Minibinder variants against a Paraburkholderia Hpt domain-containing protein

The target was an Hpt domain-containing protein from Paraburkholderia.

Target sequence: MADGWTRVLAEGPGDLQTMLLQSVQADLRAALDAVDLDDASRVAYLAHRLKGSARLAGDEPALALCASLEKVAQASDIGHVRLLLMQAERAFGIALRARGDPTS

Starting binder sequence: SEEEENEFAYRVLKSVLERGVGGLEEVLREVIRVAARSRDRRKRAFLLDVARVLLYIREYGAEVFFETVRDLVPERLRRVIEEARREA

Predicted structure:
């Protein structure tokens, strides 16, 4: 089954797909940096932005994962947050780095 | 232009703050449609931020938004949101 976020991107212009992926990548990077700084409030905010992106894409599995990330960040469980961020990266299908499209 | 983008965001946010979640789905759909039709990458990014704020307000309400995440949104959008709140 294709992700709902793929359908949103397929129905919009190609620039929208690229911009959404760049936004997700930026938010994931910023969240990992915030984890390294033990900034739970910023992690929680970025988790919410990721949840919003999943909702815009209509991707229910990613949405559920980002909702879990948000709750764990609100509880300041930073170690668990890092694990969930790696799972969220996979749920969004951020394969651009694997396909040779550098992100950083 | 940025002024037109800010005015659009202001109108959208003020409408939601005044009327609550009634009609929020149509407003959200309009924001996404305008972003998708724009060729300006910066405008699209700004409007997607607006859309994510609307989704937060739909889920948690405006009071929770202002208590928890208002200061975490980009400054340009925060100024528009606060102006809309004052006028709602």
């Amino acid at each position: 089954m294709a992700d709902g976020w793929t359908r949103v991107l397929a129905e919009g212009p190609g620039d929208l797909q690229t911009m959404l992926l760049q936004s997700v990548q930026a938010d994931l990077r910023a969240a990992l940096d915030a984890v390294d700084l033990d900034d739970a409030s910023r992690v929680a905010y970025l988790a919410h932005r990721l949840k919003g992106s999943a909702r815009l894409a209509g991707d229910e599995p990613a949405l559920a994962l980002c909702a879990s990330l948000e709750k764990v960040a609100q509880a300041s469980d930073i170690g668990h947050v890092r694990l969930l961020l790696m799972q969220a990266e996979r749920a969004f299908g951020i394969a651009l780095r694997a396909r040779g499209d550098p992100t950083s | 232009s940025e002024e037109e983008e800010n005015e659009f965001a202001y109108r959208v946010l003020k409408s939601v703050l005044e009327r609550g979640v009634g009609g929020l789905e149509e407003v959200l759909r309009e924001v996404i449609r305008v972003a998708a039709r724009s060729r300006d990458r910066r405008k699209r990014a700004f409007l997607l931020d607006v859309a994510r704020v609307l989704l937060y307000i739909r889920e948690y309400g405006a009071e929770v938004f202002f208590e928890t995440v208002r200061d975490l949104v980009p400054e340009r959008l925060r100024r528009v949101i606060e102006e809309a709140r004052r006028e709602a």

All structures were computer models, and every effect on binding was predicted from their interfaces rather than measured.

Round 1 made the substitution L55->D in helix 3 of the starting binder, where the leucine lay against target G52, R55 and L56. Owing to this change, the complex was predicted to weaken. No reliable pose emerged, but a charge was probably a poor replacement for nonpolar packing. The starting design remained the current lead.

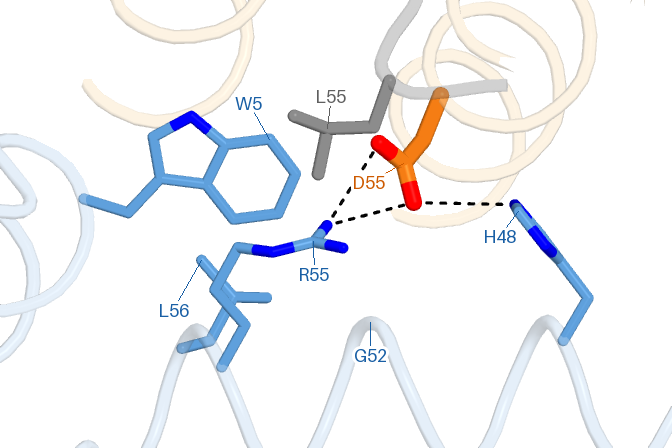
Binder L55->D near target G52, R55 and L56, with the old side chain gray, the new one orange and target residues blue. These views use one predicted model apiece and draw its polar contacts as dashes; only those that persist from model to model count as bonds in the text.

Round 2 tried R44->F in helix 3, where the arginine formed a salt bridge with target D15 and touched target L16 and M19. It yielded a binder expected to grip the target about as firmly as the current lead. The phenylalanine kept the nonpolar contacts and lost the bridge, while binder R52 paired with target D27, possibly offsetting the loss. The substitution was not kept.

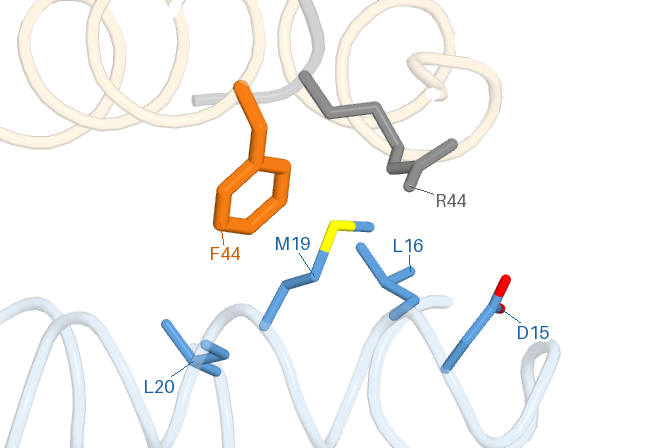
Binder R44->F with target D15, L16, M19 and L20.

Round 3 replaced the same arginine by R44->Y. For binding to the target, this was predicted to be harmful, and it was dropped. The variant could not be placed with confidence. Since phenylalanine had been tolerated, the added hydroxyl may have suited the nonpolar patch poorly.

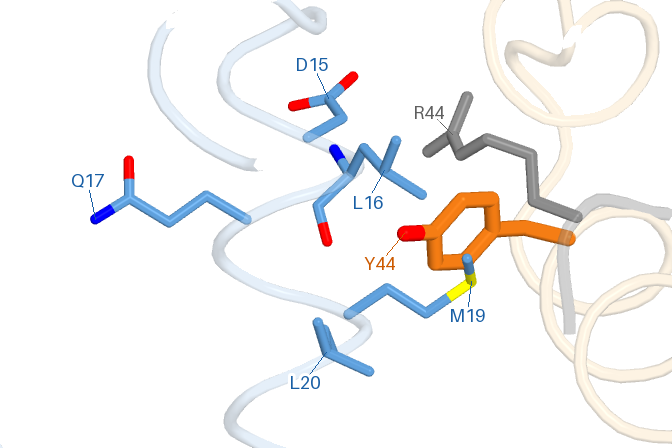
Binder R44->Y, laid onto the earlier design's pose, with target D15, L16, M19 and L20.

Round 4 tested R52->H in helix 3. The arginine hydrogen-bonded to target S53 and touched target G52 and R49, which put two positive charges close together. Following the substitution, the complex showed greatly improved predicted binding. The histidine still rested on target R49 and, being mostly neutral, probably relieved the repulsion. Elsewhere, binder L72 gained target S41 and R42, while binder L55 lost target G52 and L56. This variant became the current lead.

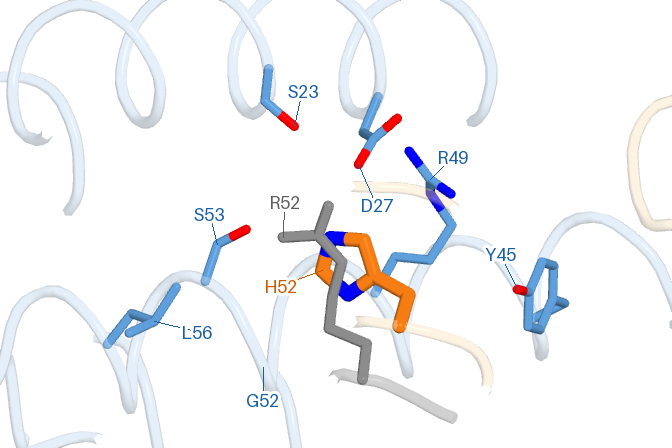
Binder R52->H with target R49, G52, S53 and their neighbors.

Round 5 introduced D49->F in helix 3, replacing an aspartate salt-bridged to target R49. Owing to this substitution, the modelled complex weakened sharply, and the aspartate was retained. There was no dependable pose to inspect, but the likely cost was the loss of a counter-charge for the target arginine.

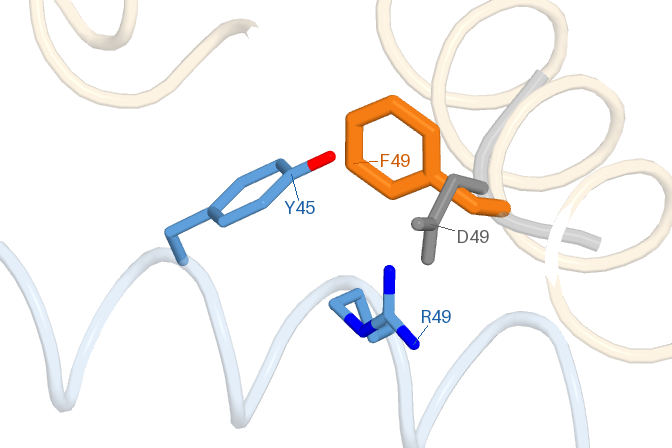
Binder D49->F, superimposed on the earlier design's pose, with target Y45 and R49.

Round 6 made L72->Q in helix 4, where the leucine touched target S41, R42 and Y45. The resulting binder was predicted to hold about as firmly as the current lead. The glutamine stayed against target R42 and Y45 and hydrogen-bonded to the former. Binder I32 gained target L56, binder L55 regained target G52, and binder Y56 lost target Y45. The site seemed to accept either polar or nonpolar contact, and the leucine stayed.

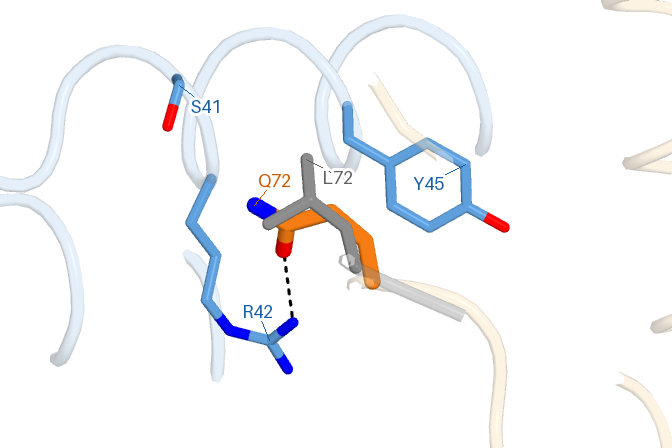
Binder L72->Q with target S41, R42 and Y45.

Round 7 tried I32->K in helix 2, where the isoleucine sat against target W5 and V8. For predicted binding, the substitution was harmful, and it was set aside. The lysine found no lasting partner, and binder L28 also came away from target W5. A charged side chain probably disrupted this small hydrophobic cluster.

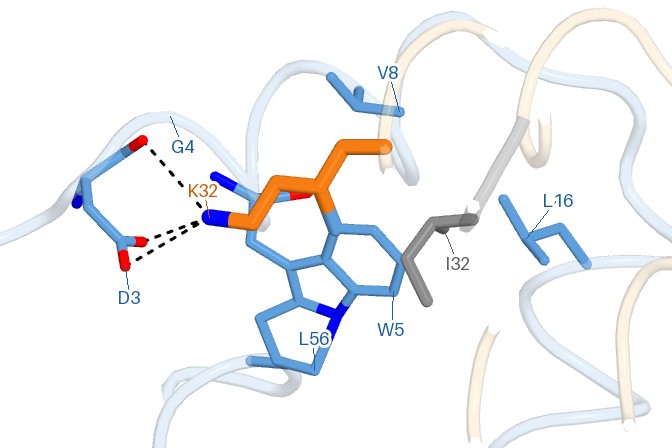
Binder I32->K with target W5, V8, L16 and L56.

Round 8 tested Y60->F in helix 3, where the tyrosine hydrogen-bonded to target E70. Following this change, the complex showed severely impaired binding in the prediction. The phenylalanine touched target E70 but had no hydroxyl to donate to the carboxylate, which suggested that the hydrogen bond was a major contribution. The tyrosine was retained.

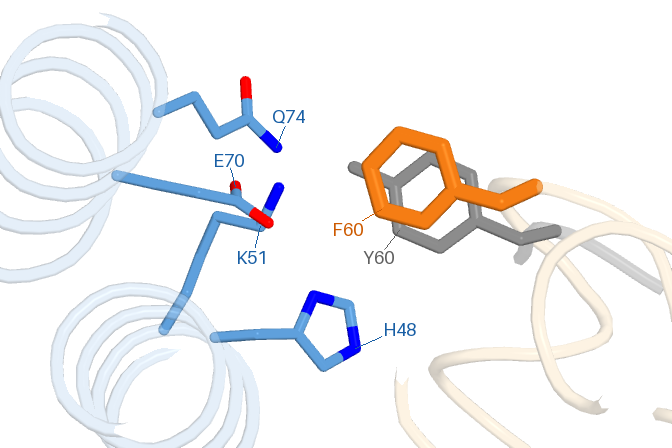
Binder Y60->F with target H48, K51, E70 and Q74.

Round 9 made R44->I, at an arginine that in the current lead touched only target M19. Owing to the substitution, the complex was predicted to strengthen. The isoleucine lay against target D15, L16 and M19. Binder I32, A35 and R39 gained target L56, L16 and P13, respectively, while binder L72 lost target S41. A compact, branched side chain may have let this region settle more closely than the aromatic rings did, although those had been tested before R52->H. This variant became the current lead, carrying both substitutions.

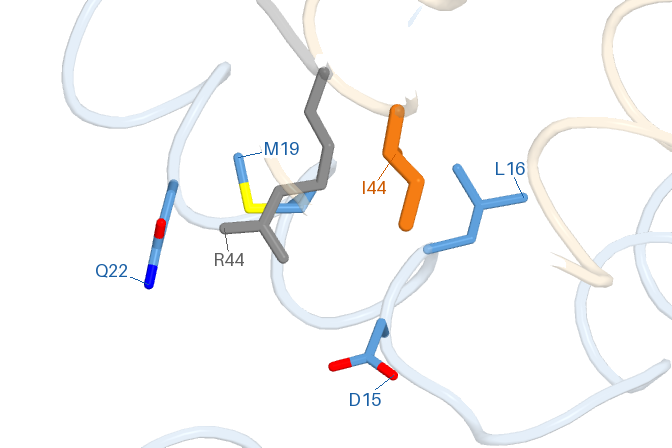
Binder R44->I with target D15, L16, M19 and Q22.

Round 10 tried E25->D in helix 2, where the glutamate only grazed target W5. This gave a binder with about the same computed grip as the current lead, and it was not adopted. The aspartate made no persistent contact, so shortening this peripheral side chain probably removed little of value.

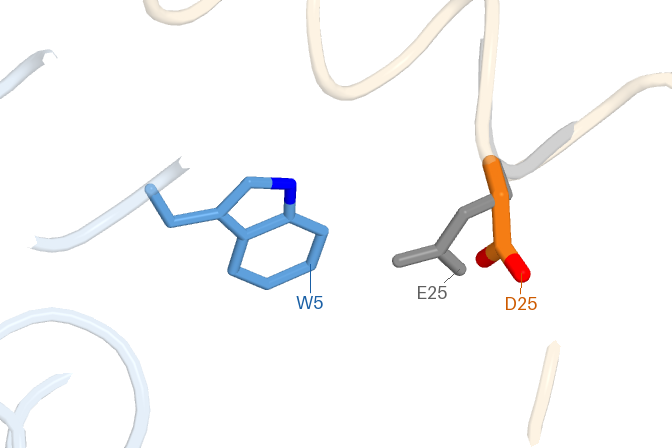
Binder E25->D with target W5.

Round 11 introduced R58->Y in helix 3, where the arginine stood near the like charge of target R55. For binding, this was predicted to be of little consequence, and it was not carried forward. The tyrosine and binder E25 both reached target M1. Contacts with a chain end may be worth little, and the original repulsion was perhaps mild.

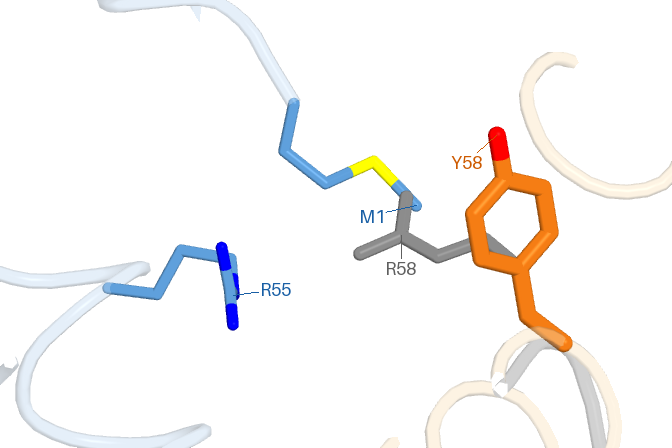
Binder R58->Y with target M1 and R55.

Round 12 applied I32->K to the current lead, in which the isoleucine now touched target L56 as well as W5 and V8. Following the substitution, predicted binding was impaired, and the isoleucine stayed. The lysine again lacked a stable contact. Binder R39 left target P13 for a salt bridge with target D15, while binder R41 lost its bridge to that aspartate and binder I44 lost contact with it. As before, lost hydrophobic packing was the likely cause.

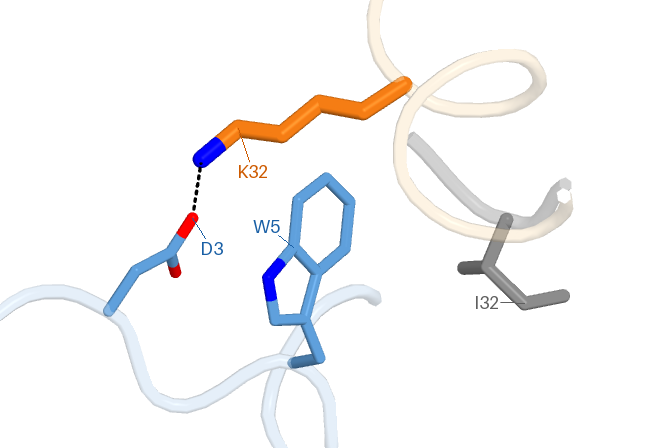
Binder I32->K, with the old binder laid onto the new pose, near target D3 and W5.

Round 13 tested L48->W in helix 3, where the leucine nestled among target L16, M19 and L20. Owing to this change, the modelled complex weakened, and the variant was dropped. The tryptophan touched target L20 and L56 and hydrogen-bonded to target S23, but left target L16 and M19. Binder A35, R39 and I44 lost target L16, P13 and D15, respectively. The large ring probably displaced more packing than its hydrogen bond repaid.

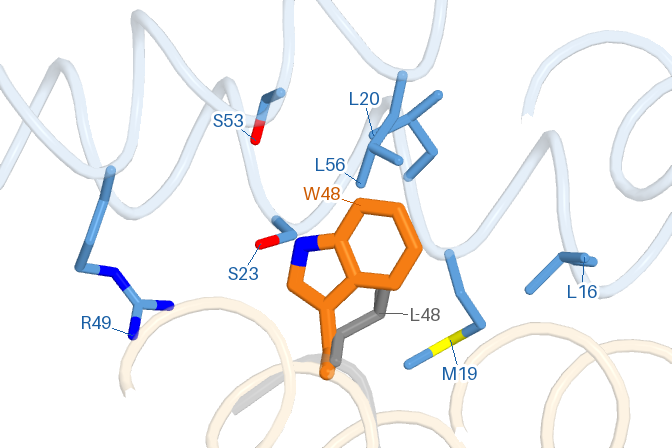
Binder L48->W with target L16, M19, L20, S23 and L56.

Round 14 made H52->D, at a histidine that by then touched target R49, G52 and S53. It yielded a binder expected to grip less firmly than the current lead, so the histidine was kept. The aspartate formed a salt bridge with target R49 but no longer reached the other two residues. Together with round 4, this suggested that the site preferred a neutral, well-fitting side chain to either charge, perhaps because binder D49 already paired with the arginine.

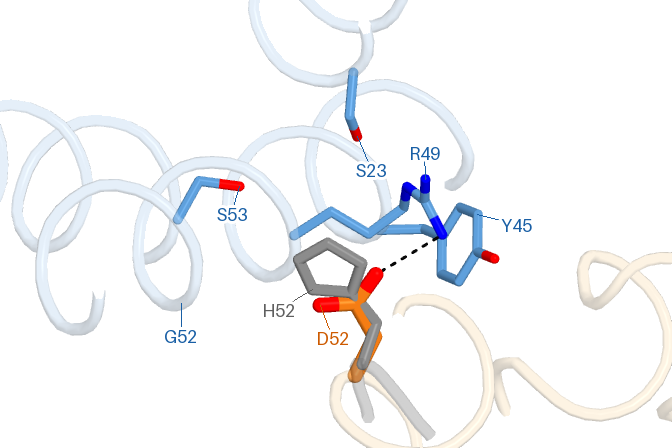
Binder H52->D with target Y45, R49, G52 and S53.

Round 15 tried R29->I in helix 2, where the arginine leaned on target W5. For predicted binding, the substitution made little difference and was not adopted. The isoleucine kept that contact, and binder R33 gained target V8. Either side chain apparently offered the tryptophan enough aliphatic surface.

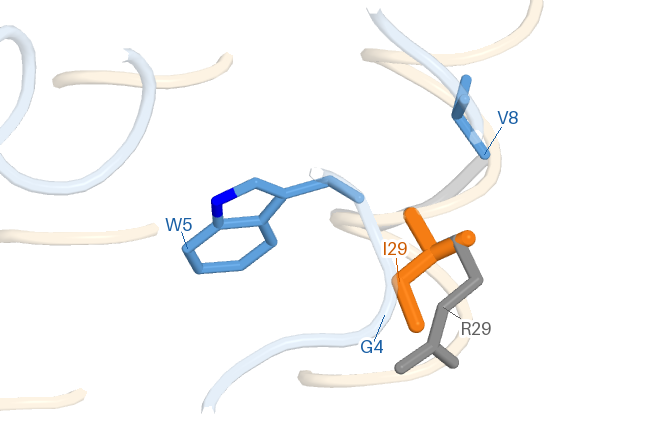
Binder R29->I with target G4, W5 and V8.

Round 16 introduced R33->H in helix 2, where the arginine formed a salt bridge with target E11. Following this change, computed binding was essentially unchanged, and the current lead stood. The histidine merely brushed target V8. The lost bridge was perhaps dispensable because binder R37 also paired with target E11 in the current lead.

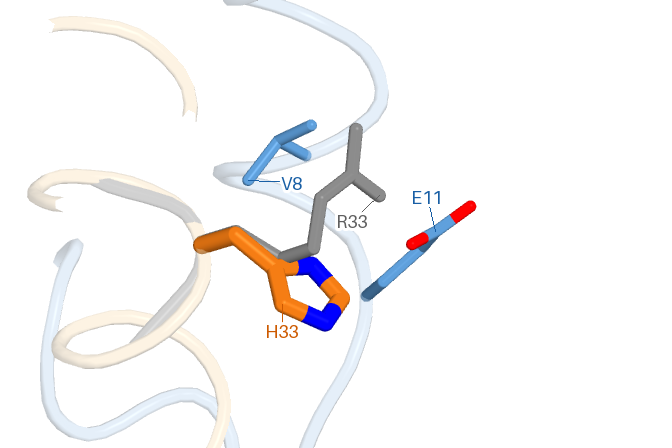
Binder R33->H with target V8 and E11.

The best design overall came from round 9. It carried R52->H and R44->I, had a confidently modelled interface, and was predicted to bind far better than the start.

Final binder sequence: SEEEENEFAYRVLKSVLERGVGGLEEVLREVIRVAARSRDRRKIAFLLDVAHVLLYIREYGAEVFFETVRDLVPERLRRVIEEARREA

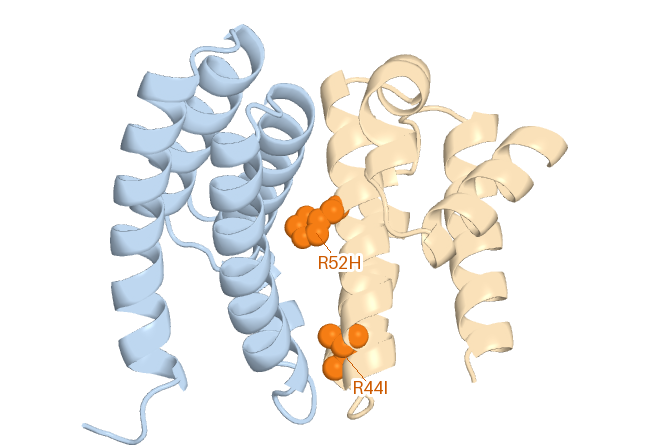
The whole final complex, with the target pale blue, the binder pale orange and the side chains changed by R44->I and R52->H as orange spheres.

Taken together, the predictions favored an interface carried mainly by binder helix 3, with support from helix 2. They preferred medium-sized aliphatic side chains at the nonpolar sites: binder I32 against target W5, V8 and L56, binder I44 and L48 on the patch around target L16 and M19, and binder L55 over target G52. Around target R49 they favored an acidic partner, binder D49, alongside the mostly neutral binder H52. They also strongly favored the hydroxyl of binder Y60, which hydrogen-bonded to target E70 and Q74 in the final model.

Binder positions 25, 29, 33, 58 and 72 each tolerated the one substitution tried, without predicted gain. The predictions argued against the charged residues tested at binder positions 32, 52 and 55, tyrosine at 44 and tryptophan at 48, and most strongly against giving up the polar contacts at 49 and 60.